How a minibinder covered the surface of a hydrolase

The binder covered a surface of the target, a hydrolase, formed by two helices, a short strand and their connecting loops. This patch mixed aromatic and aliphatic side chains with polar groups and exposed backbone. The 78-residue minibinder met it mainly with one helix, two strands and a loop.

Target sequence: MTTTVYLDVDGVLNAVSRRTPSVKITGWDDWTIKRVGRWPIHHSPAMISELNALAARDDVTFKWVTTWEDSAAKELSPAIGINGQGWEVLRGDQHAWHGQDWWKLKAVRDDVDASSGSFIWIDDDISAERHAIEWAQSRDDVLILSPSSTQALTREDLNFAKSFISAALAVTA

Starting binder sequence: MTTEKRTVEVTIERKDGHLRISERPINGEPLDPEDASPEARSKFLSFYKGMWNEAAEPMKRGEDVTVRRTITLEVEVR

Predicted structure:
């Protein structure tokens, strides 16, 4: 039994802010900036390390759901040290940027429908997307994590994801 | 084999455009769900689903919300 994690970059791995994210809010105190192409990527190596540990589990699969598309695997991953070079990249028509037709919602929902197990979707935009919230509410096997785009994914978010993975895998076993 | 009870407080909060989910141990050591019985793990998922359903209604209307609940689970003591 597998938990699939759908991961965004901007607002999740990359804190979209000129200011350092709050250690009190995020739990990370090692924020640094790395240029990837022309983009400054404000990230926490400690967060990346924990995501790598999670992705190394035999019962966890990560997939990219990000406007970076292949660049998340090919350029971003080696630059910030996330082991995402081999993760599947979900795609869609990026002109569908919100609402019922939001390309990320369609891509994630279609992938979930074609998959088994449990699912975690991490994206800073989800909390403002009513149809994505409604879709997740209709399921028993989906966890949503929607961090602040300026603070990114927090240690508490990750701890809850770990709890969800453990509980979900045990139920299906 | 000995089982003990662990109580955690789970919070689902949407505030200032983002969602946080956290847990805080109330009694005993932090919860390790891998030590929980199959019944306790199923109870945790049902508990989470109920909290999510409650929080999702105001979130769908673009409203801030806080849902906070406690759950007690049985774990094996090692």
């Amino acid at each position: 039994m597998t938990t699939t994690v759908y991961l965004d970059v901007d607002g999740v791995l990359n804190a979209v802010s000129r200011r350092t994210p709050s250690v009190k809010i995020t739990g990370w105190d090692d924020w640094t900036i790395k240029r990837v192409g022309r983009w400054p990527i404000h990230h926490s190596p400690a967060m990346i390390s924990e995501l790598n540990a999670l992705a190394a589990r035999d019962d966890v699969t990560f997939k990219w759901v990000t406007t970076w598309e292949d660049s998340a695997a090919k350029e971003l991953s080696p630059a910030i040290g996330i082991n995402g070079q081999g993760w599947e990249v979900l795609r869609g028509d990026q002109h569908a940027w919100h609402g019922q037709d939001w390309w990320k919602l369609k891509a994630v929902r279609d992938d979930v429908d074609a998959s088994s197990g449990s699912f975690i979707w991490i994206d800073d935009d989800i909390s403002a997307e009513r149809h994505a919230i409604e879709w997740a509410q209709s399921r028993d096997d989906v966890l949503i994590l929607s961090p602040s785009s300026t603070q990114a994914l927090t240690r508490e978010d990750l701890n809850f994801a770990k709890s969800f993975i453990s509980a979900a895998l045990a139920v299906t076993a | 084999m000995t089982t003990e009870k662990r109580t955690v407080e789970v919070t689902i909060e949407r505030k200032d455009g983002h969602l946080r989910i956290s847990e805080r141990p109330i009694n005993g050591e932090p919860l390790d769900p891998e030590d929980a019985s199959p019944e306790a793990r199923s109870k945790f998922l049902s508990f989470y689903k109920g909290m999510w359903n409650e929080a999702a209604e105001p979130m769908k209307r673009g409203e801030d919300v806080t849902v906070r609940r406690t759950i007690t689970l049985e774990v094996e003591v090692r």

The structures and effects on binding described here were all predicted by computer, so they are plausible estimates and not measurements. Each trial made one or two swaps in the incumbent, the best design up to that point.

Trial 1. With binder Tyr48 swapped to Phe, binding was predicted to be better. Both rings reached from the binder's helix to the target's Leu143 and Phe160. Elsewhere, binder Ile21 gained contact with target Leu145, while binder Trp52 lost contact with target Ala136. The swap removed only a hydroxyl, which had no hydrogen bond to the target and may have been costly to bury among nonpolar side chains. This variant became the incumbent.

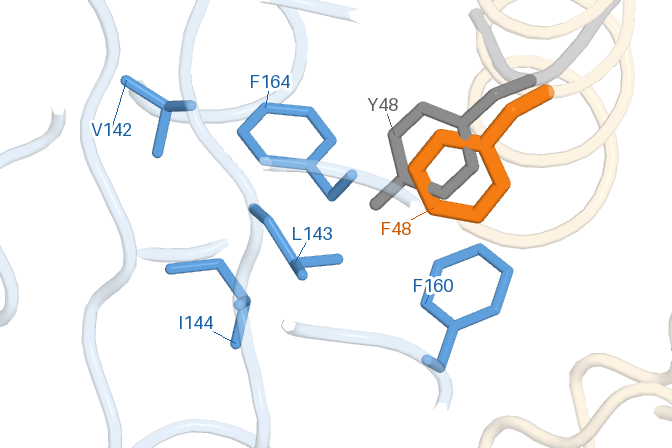
Tyr48 to Phe near target Leu143, Phe160 and Phe164, with the old side chain in gray, the new one in orange and target residues in blue. These views use one predicted model apiece and draw its polar contacts as dashes; some don't hold up in repeat predictions, and the text doesn't count them.

Trial 2. After Ile21 to Ala, predicted binding was on par with the incumbent's. From the binder's second strand, Ile had touched target Leu145 and Phe160. Ala kept only Phe160 of the two but showed a backbone hydrogen bond to target Asp157. The binder's His18, Phe48 and Trp52 also gained contacts, with the target's Pro147, Phe164 and Ile133 respectively, perhaps offsetting the smaller side chain. The incumbent kept Ile21.

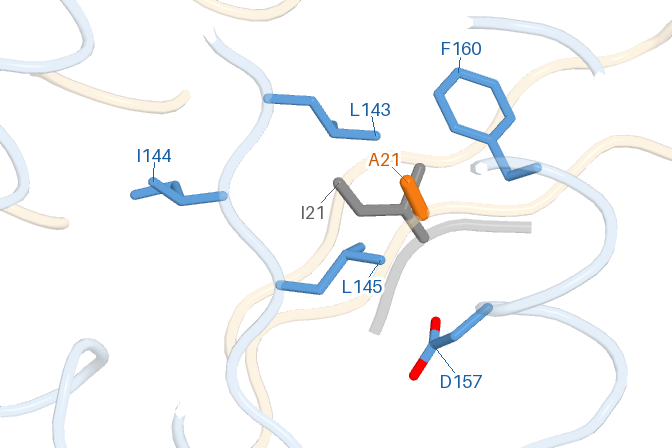
Ile21 to Ala, with target Leu145, Asp157 and Phe160.

Trial 3. Leu19 to Met together with Lys60 to Gly appeared to compromise predicted binding severely. Leu19, on the second strand, had rested against target Ser146 and shared a backbone hydrogen bond with it. Lys60, on the helix, had lain along target Ile133 and Glu134 and hydrogen-bonded to Gln137. The variant could not be placed reliably on the target. Gly removes a side chain and tends to destabilize helices, making it a plausible cause, but the effects of the swaps could not be separated. Both were dropped.

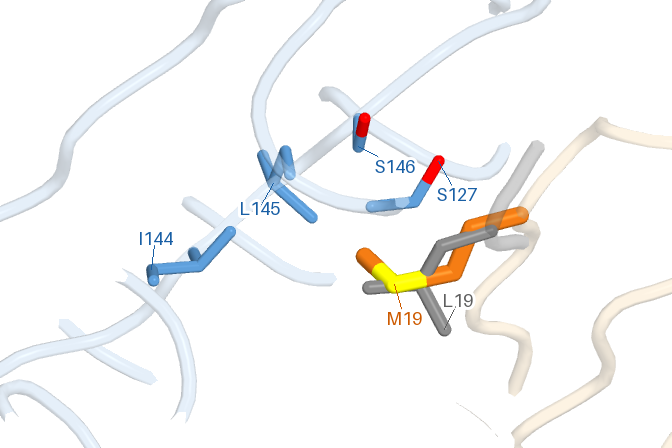
Leu19 to Met, with target Ser127, Ile144, Leu145 and Ser146.

Trial 4. Should Ala56 to Val be adopted, the prediction ran, the target would be held far more weakly. Ala56 had sat on the binder's helix against target Gln137, and with Val no dependable complex emerged. Val is bulkier and branches next to the backbone, so it may have crowded a close approach or strained the helix. Ala56 stayed.

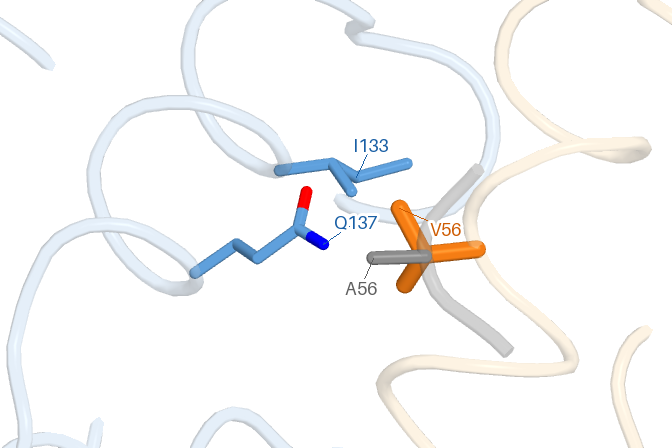
Ala56 to Val, with target Ile133 and Gln137.

Trial 5. In the variant combining Glu34 to Asp and Phe48 to Leu, predicted recognition of the target was much poorer. Glu34, in a binder loop, had formed a salt bridge with target Arg57 and a hydrogen bond with Ser166, whereas the shorter Asp only grazed Ser166. Leu48 kept contact with target Phe160 but lost Leu143. Reduced reach at either position could have explained the decline, and neither swap was kept.

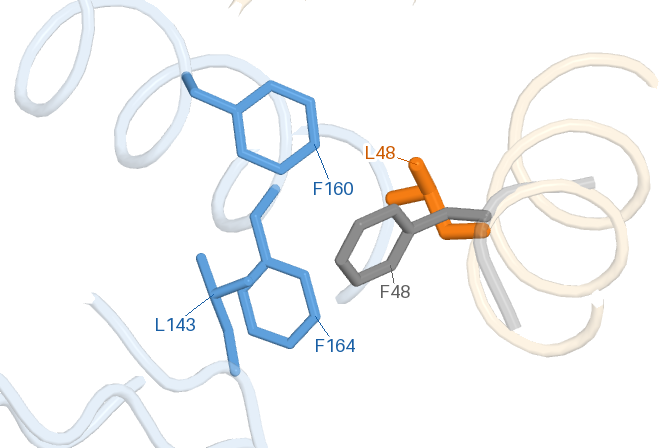
Phe48 to Leu, with target Leu143, Phe160 and Phe164.

Trial 6. If Leu45 to Arg and Lys60 to Arg were both made, binding was expected to be far poorer. Leu45 had nestled from the helix against target Phe164, Ala167 and Val171, and Lys60 had met Ile133, Glu134 and Gln137. The variant's position on the target was uncertain. Putting a charge against the nonpolar patch at position 45 seemed the harsher change, although the bulkier tip of Arg60 might also have mattered. The incumbent was unchanged.

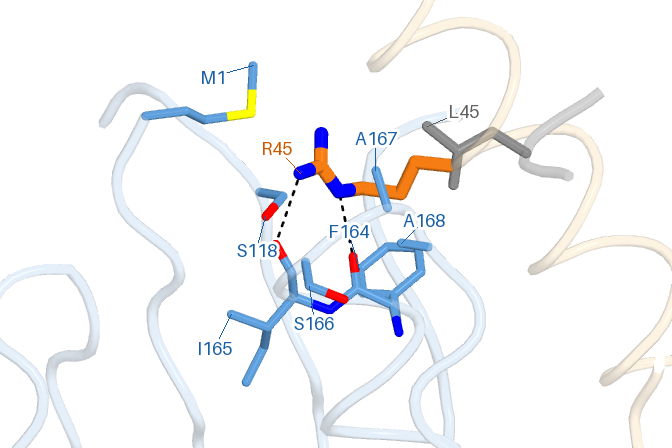
Leu45 to Arg, with target residues including Phe164, Ala167 and Ala168.

Trial 7. After Val10 to Ile, predicted binding was better than the incumbent's. Both side chains touched target Phe160 from the binder's first strand, and binder Pro33 and Phe44 now each touched target Ala167. Ile retains the branching that suits a strand while adding a carbon, which may have filled the space beside the target's ring more snugly. Ile10 joined Phe48 in the new incumbent.

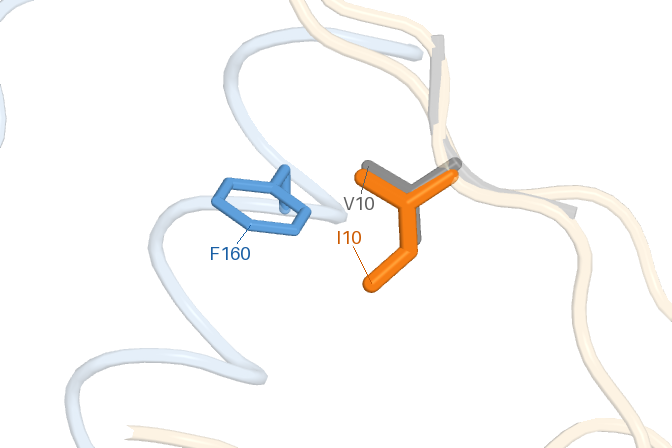
Val10 to Ile, with target Phe160.

Trial 8. Ile21 to Ala, now on the Ile10 background, appeared to compromise predicted binding. Ala again lost target Leu145 while keeping Phe160, and binder Phe48 again picked up target Phe164. This time the incumbent already had the backbone hydrogen bond to target Asp157, so there was perhaps less to gain in return for the lost contact. The contrast with trial 2 suggested that a swap's cost can depend on the rest of the design. Ile21 was retained.

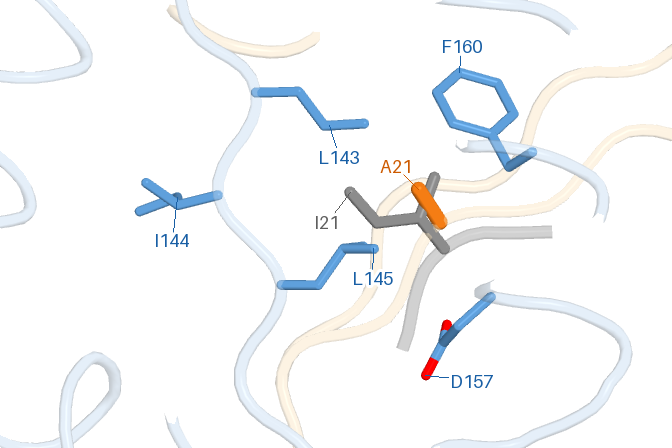
Ile21 to Ala, with target Leu143, Leu145, Asp157 and Phe160.

Trial 9. Should Pro33 to Leu and Trp52 to Phe be adopted, the target was predicted to be held more tightly. In the loop, Leu33 touched target Ser163, Ser166 and Ala167, just as Pro had. On the helix, Phe52 matched Trp's contacts with target Ala136, Gln137 and Ile144. Binder Lys49 added a hydrogen bond to the backbone of target Ala136. A smaller ring may have let the helix settle, or Leu may have covered its patch better, but neither could be credited alone. Both entered the incumbent.

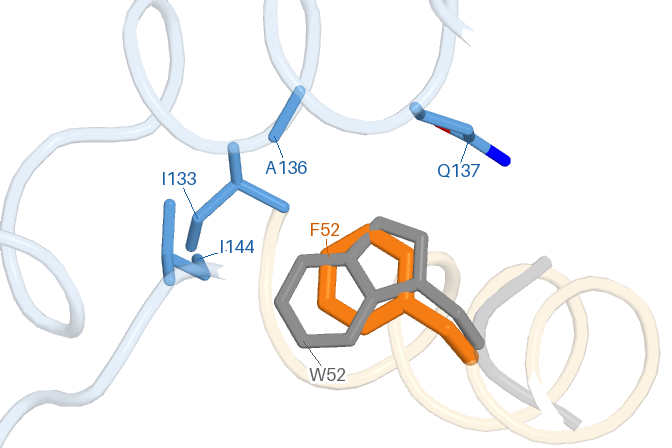
Trp52 to Phe, with target Ile133, Ala136, Gln137 and Ile144.

Trial 10. In the variant with Leu33 to Ile and Glu57 to Ile, modelled recognition was far poorer. Ile33 touched target Ala170 in place of Ser163, Ser166 and Ala167. On the helix, Ile57 could not replace Glu's hydrogen bond to target Gln137 and made no consistent contact. The bond from binder Ile21 to target Asp157 also disappeared, as did the salt bridge from binder Glu34 to target Arg57. Such scattered losses suggested that the binder had shifted, though either swap might have been responsible. Both were discarded.

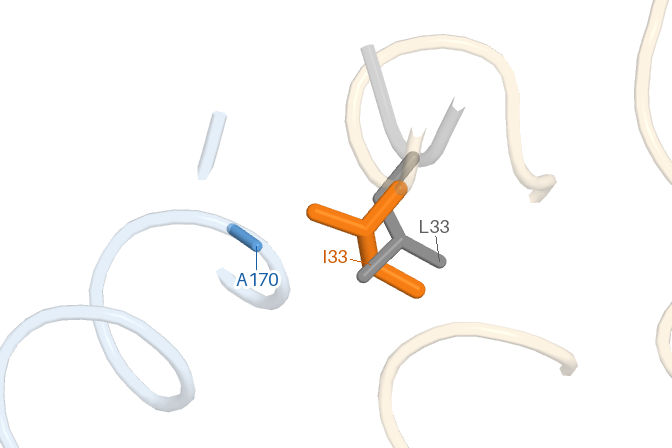
Leu33 to Ile, with target Ala170 and the old binder laid onto the new pose.

Trial 11. If Leu19 to Phe was made, binding was predicted to be comparable. Leu had touched target Ile144 and Ser146. Phe kept both, preserved the backbone hydrogen bond with Ser146 and also reached Ser127 and Leu145. There was evidently room for a ring, but touching more residues brought no clear predicted benefit. Leu19 stayed.

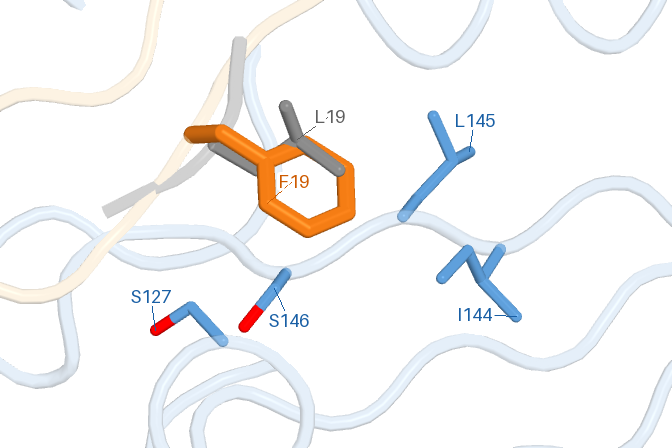
Leu19 to Phe, with target Ser127, Ile144, Leu145 and Ser146.

Trial 12. After Met59 to Ala, predicted binding was much worse than the incumbent's. Met had extended from the helix to target Ile133, and the Ala variant found no convincing placement. Ala suits helices well, so the likelier cause was the loss of a long nonpolar side chain that covered Ile133 and perhaps supported the binder's own fold. Met59 was kept.

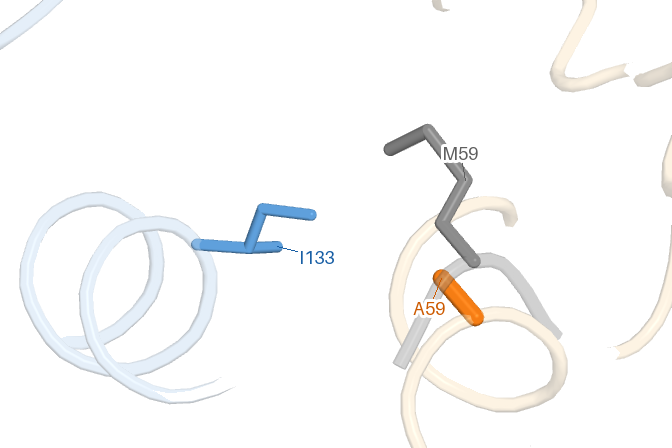
Met59 to Ala, with target Ile133.

Trial 13. Phe52 to His appeared to compromise predicted binding greatly. His kept contact with target Ile144 but lost Ala136 and Gln137, and binder Lys49 lost its hydrogen bond to the backbone of target Ala136. Since both Trp and Phe had spanned this site, the His ring was probably too small or too polar for it. The incumbent kept Phe52.

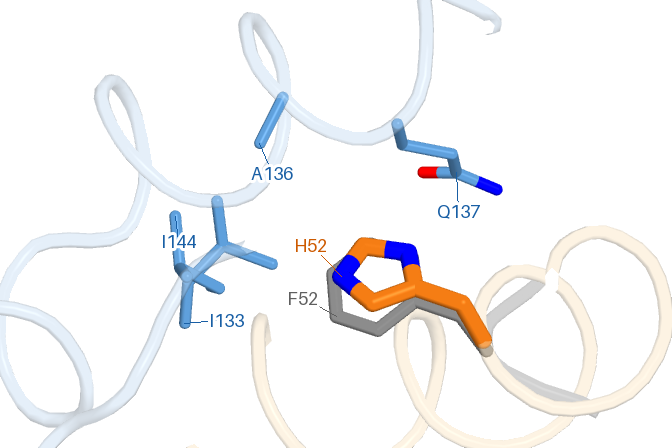
Phe52 to His, with target Ile133, Ala136, Gln137 and Ile144.

Trial 14. Should Arg14 to Lys be adopted, the target was expected to be held about equally tightly. From the first strand, Arg had donated a hydrogen bond to the backbone of target Ser127, whereas Lys simply rested against that residue. The bond apparently contributed little, perhaps because water competes well for polar groups at an interface's edge. Arg14 remained.

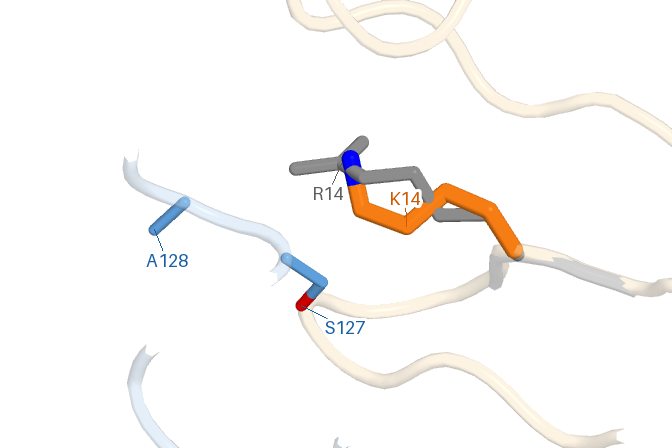
Arg14 to Lys, with target Ser127 and Ala128.

Trial 15. In the Ile10 to Leu variant, predicted recognition was essentially intact. Leu touched target Phe160 as Ile had. The two are the same size and both are larger than the original Val, suggesting that nonpolar bulk mattered more here than the position of the branch. Ile10 was retained.

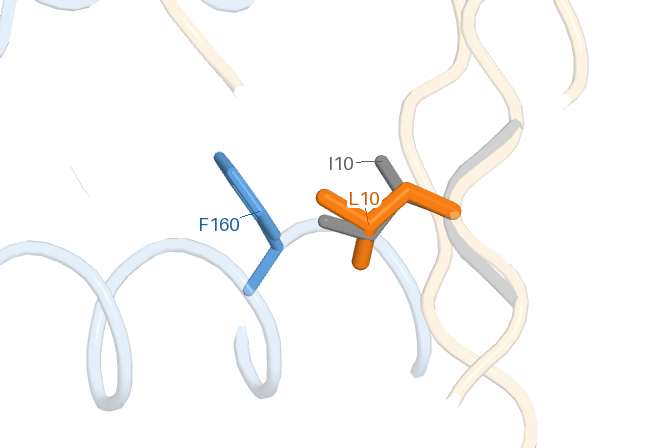
Ile10 to Leu, with target Phe160.

Trial 16. If Leu19 to Ile was made, computed binding was comparable. Ile exchanged contact with target Ile144 for Ser127, keeping both the contact and the backbone bond with Ser146. Binder Lys49 gained contact with target Asp140 and binder Asn53 a backbone hydrogen bond to target Gln137, while binder Lys60 lost target Arg130. As with Phe, the tolerance may have reflected a backbone bond that survived changes in side-chain shape. The incumbent stood.

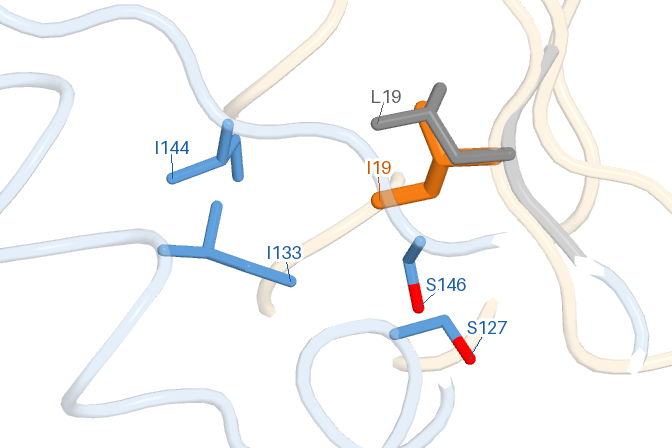
Leu19 to Ile, with target Ser127, Ile133, Ile144 and Ser146.

Trial 17. After Phe44 to Gln, predicted binding was far worse than the incumbent's. Phe had projected from the binder's helix onto target Phe160, Ser163 and Ala167. With Gln, the complex could not be modelled with any assurance. A flexible, polar amide was probably a poor replacement for a broad ring on this largely nonpolar face. Phe44 stayed.

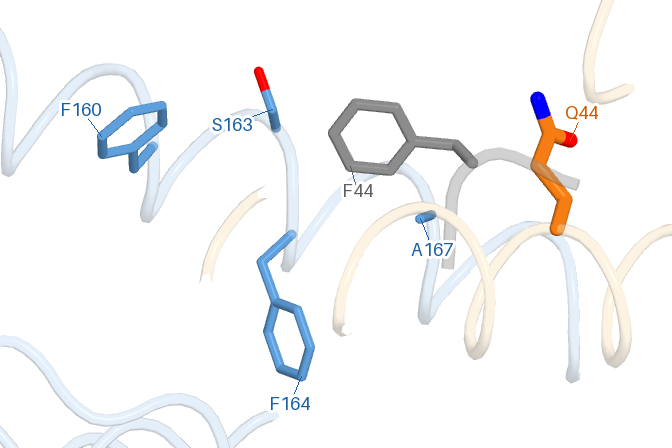
Phe44 to Gln, with target Phe160, Ser163, Phe164 and Ala167.

The best design overall came from trial 9 and carried Val10 to Ile, Pro33 to Leu, Tyr48 to Phe and Trp52 to Phe. It was predicted to bind far better than the starting design, and its interface was modelled with confidence.

Final binder sequence: MTTEKRTVEITIERKDGHLRISERPINGEPLDLEDASPEARSKFLSFFKGMFNEAAEPMKRGEDVTVRRTITLEVEVR

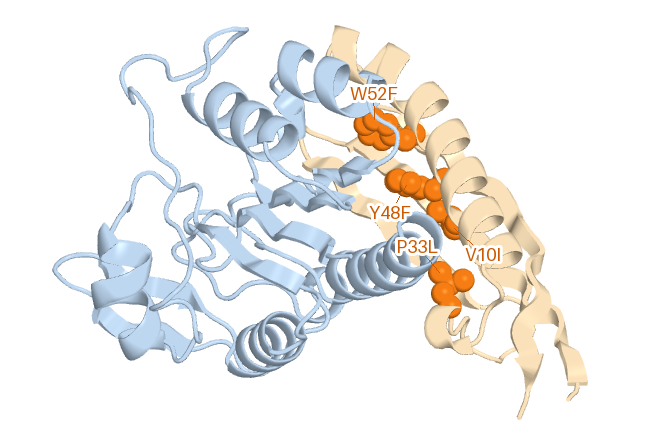
The final complex, with the target in pale blue, the binder in pale orange and side chains that differ from the start as orange spheres.

For this target, the predictions favored nonpolar cover around its Phe160, supplied by binder Phe44 and Phe48, Ile or Leu at position 10, and Ile at 21. Along the target's other helix, they favored binder Phe52 by Ala136, a small Ala56 against Gln137 and a long Met59 over Ile133. Binder position 19 accepted Leu, Ile or Phe, each keeping the backbone bond to target Ser146, and position 14 accepted Arg or Lys.

The best design also had Leu33 and Leu45 against the target helix bearing Ala167, Glu34 reaching target Arg57, and Glu57 and Lys60 bonding to target Gln137. These looked worth preserving, though they had been tested only in paired swaps. The predictions argued against polar replacements for the binder's rings at 44 and 52, extra bulk at 56, and trimming to Ala at 59 or, less consistently, at 21.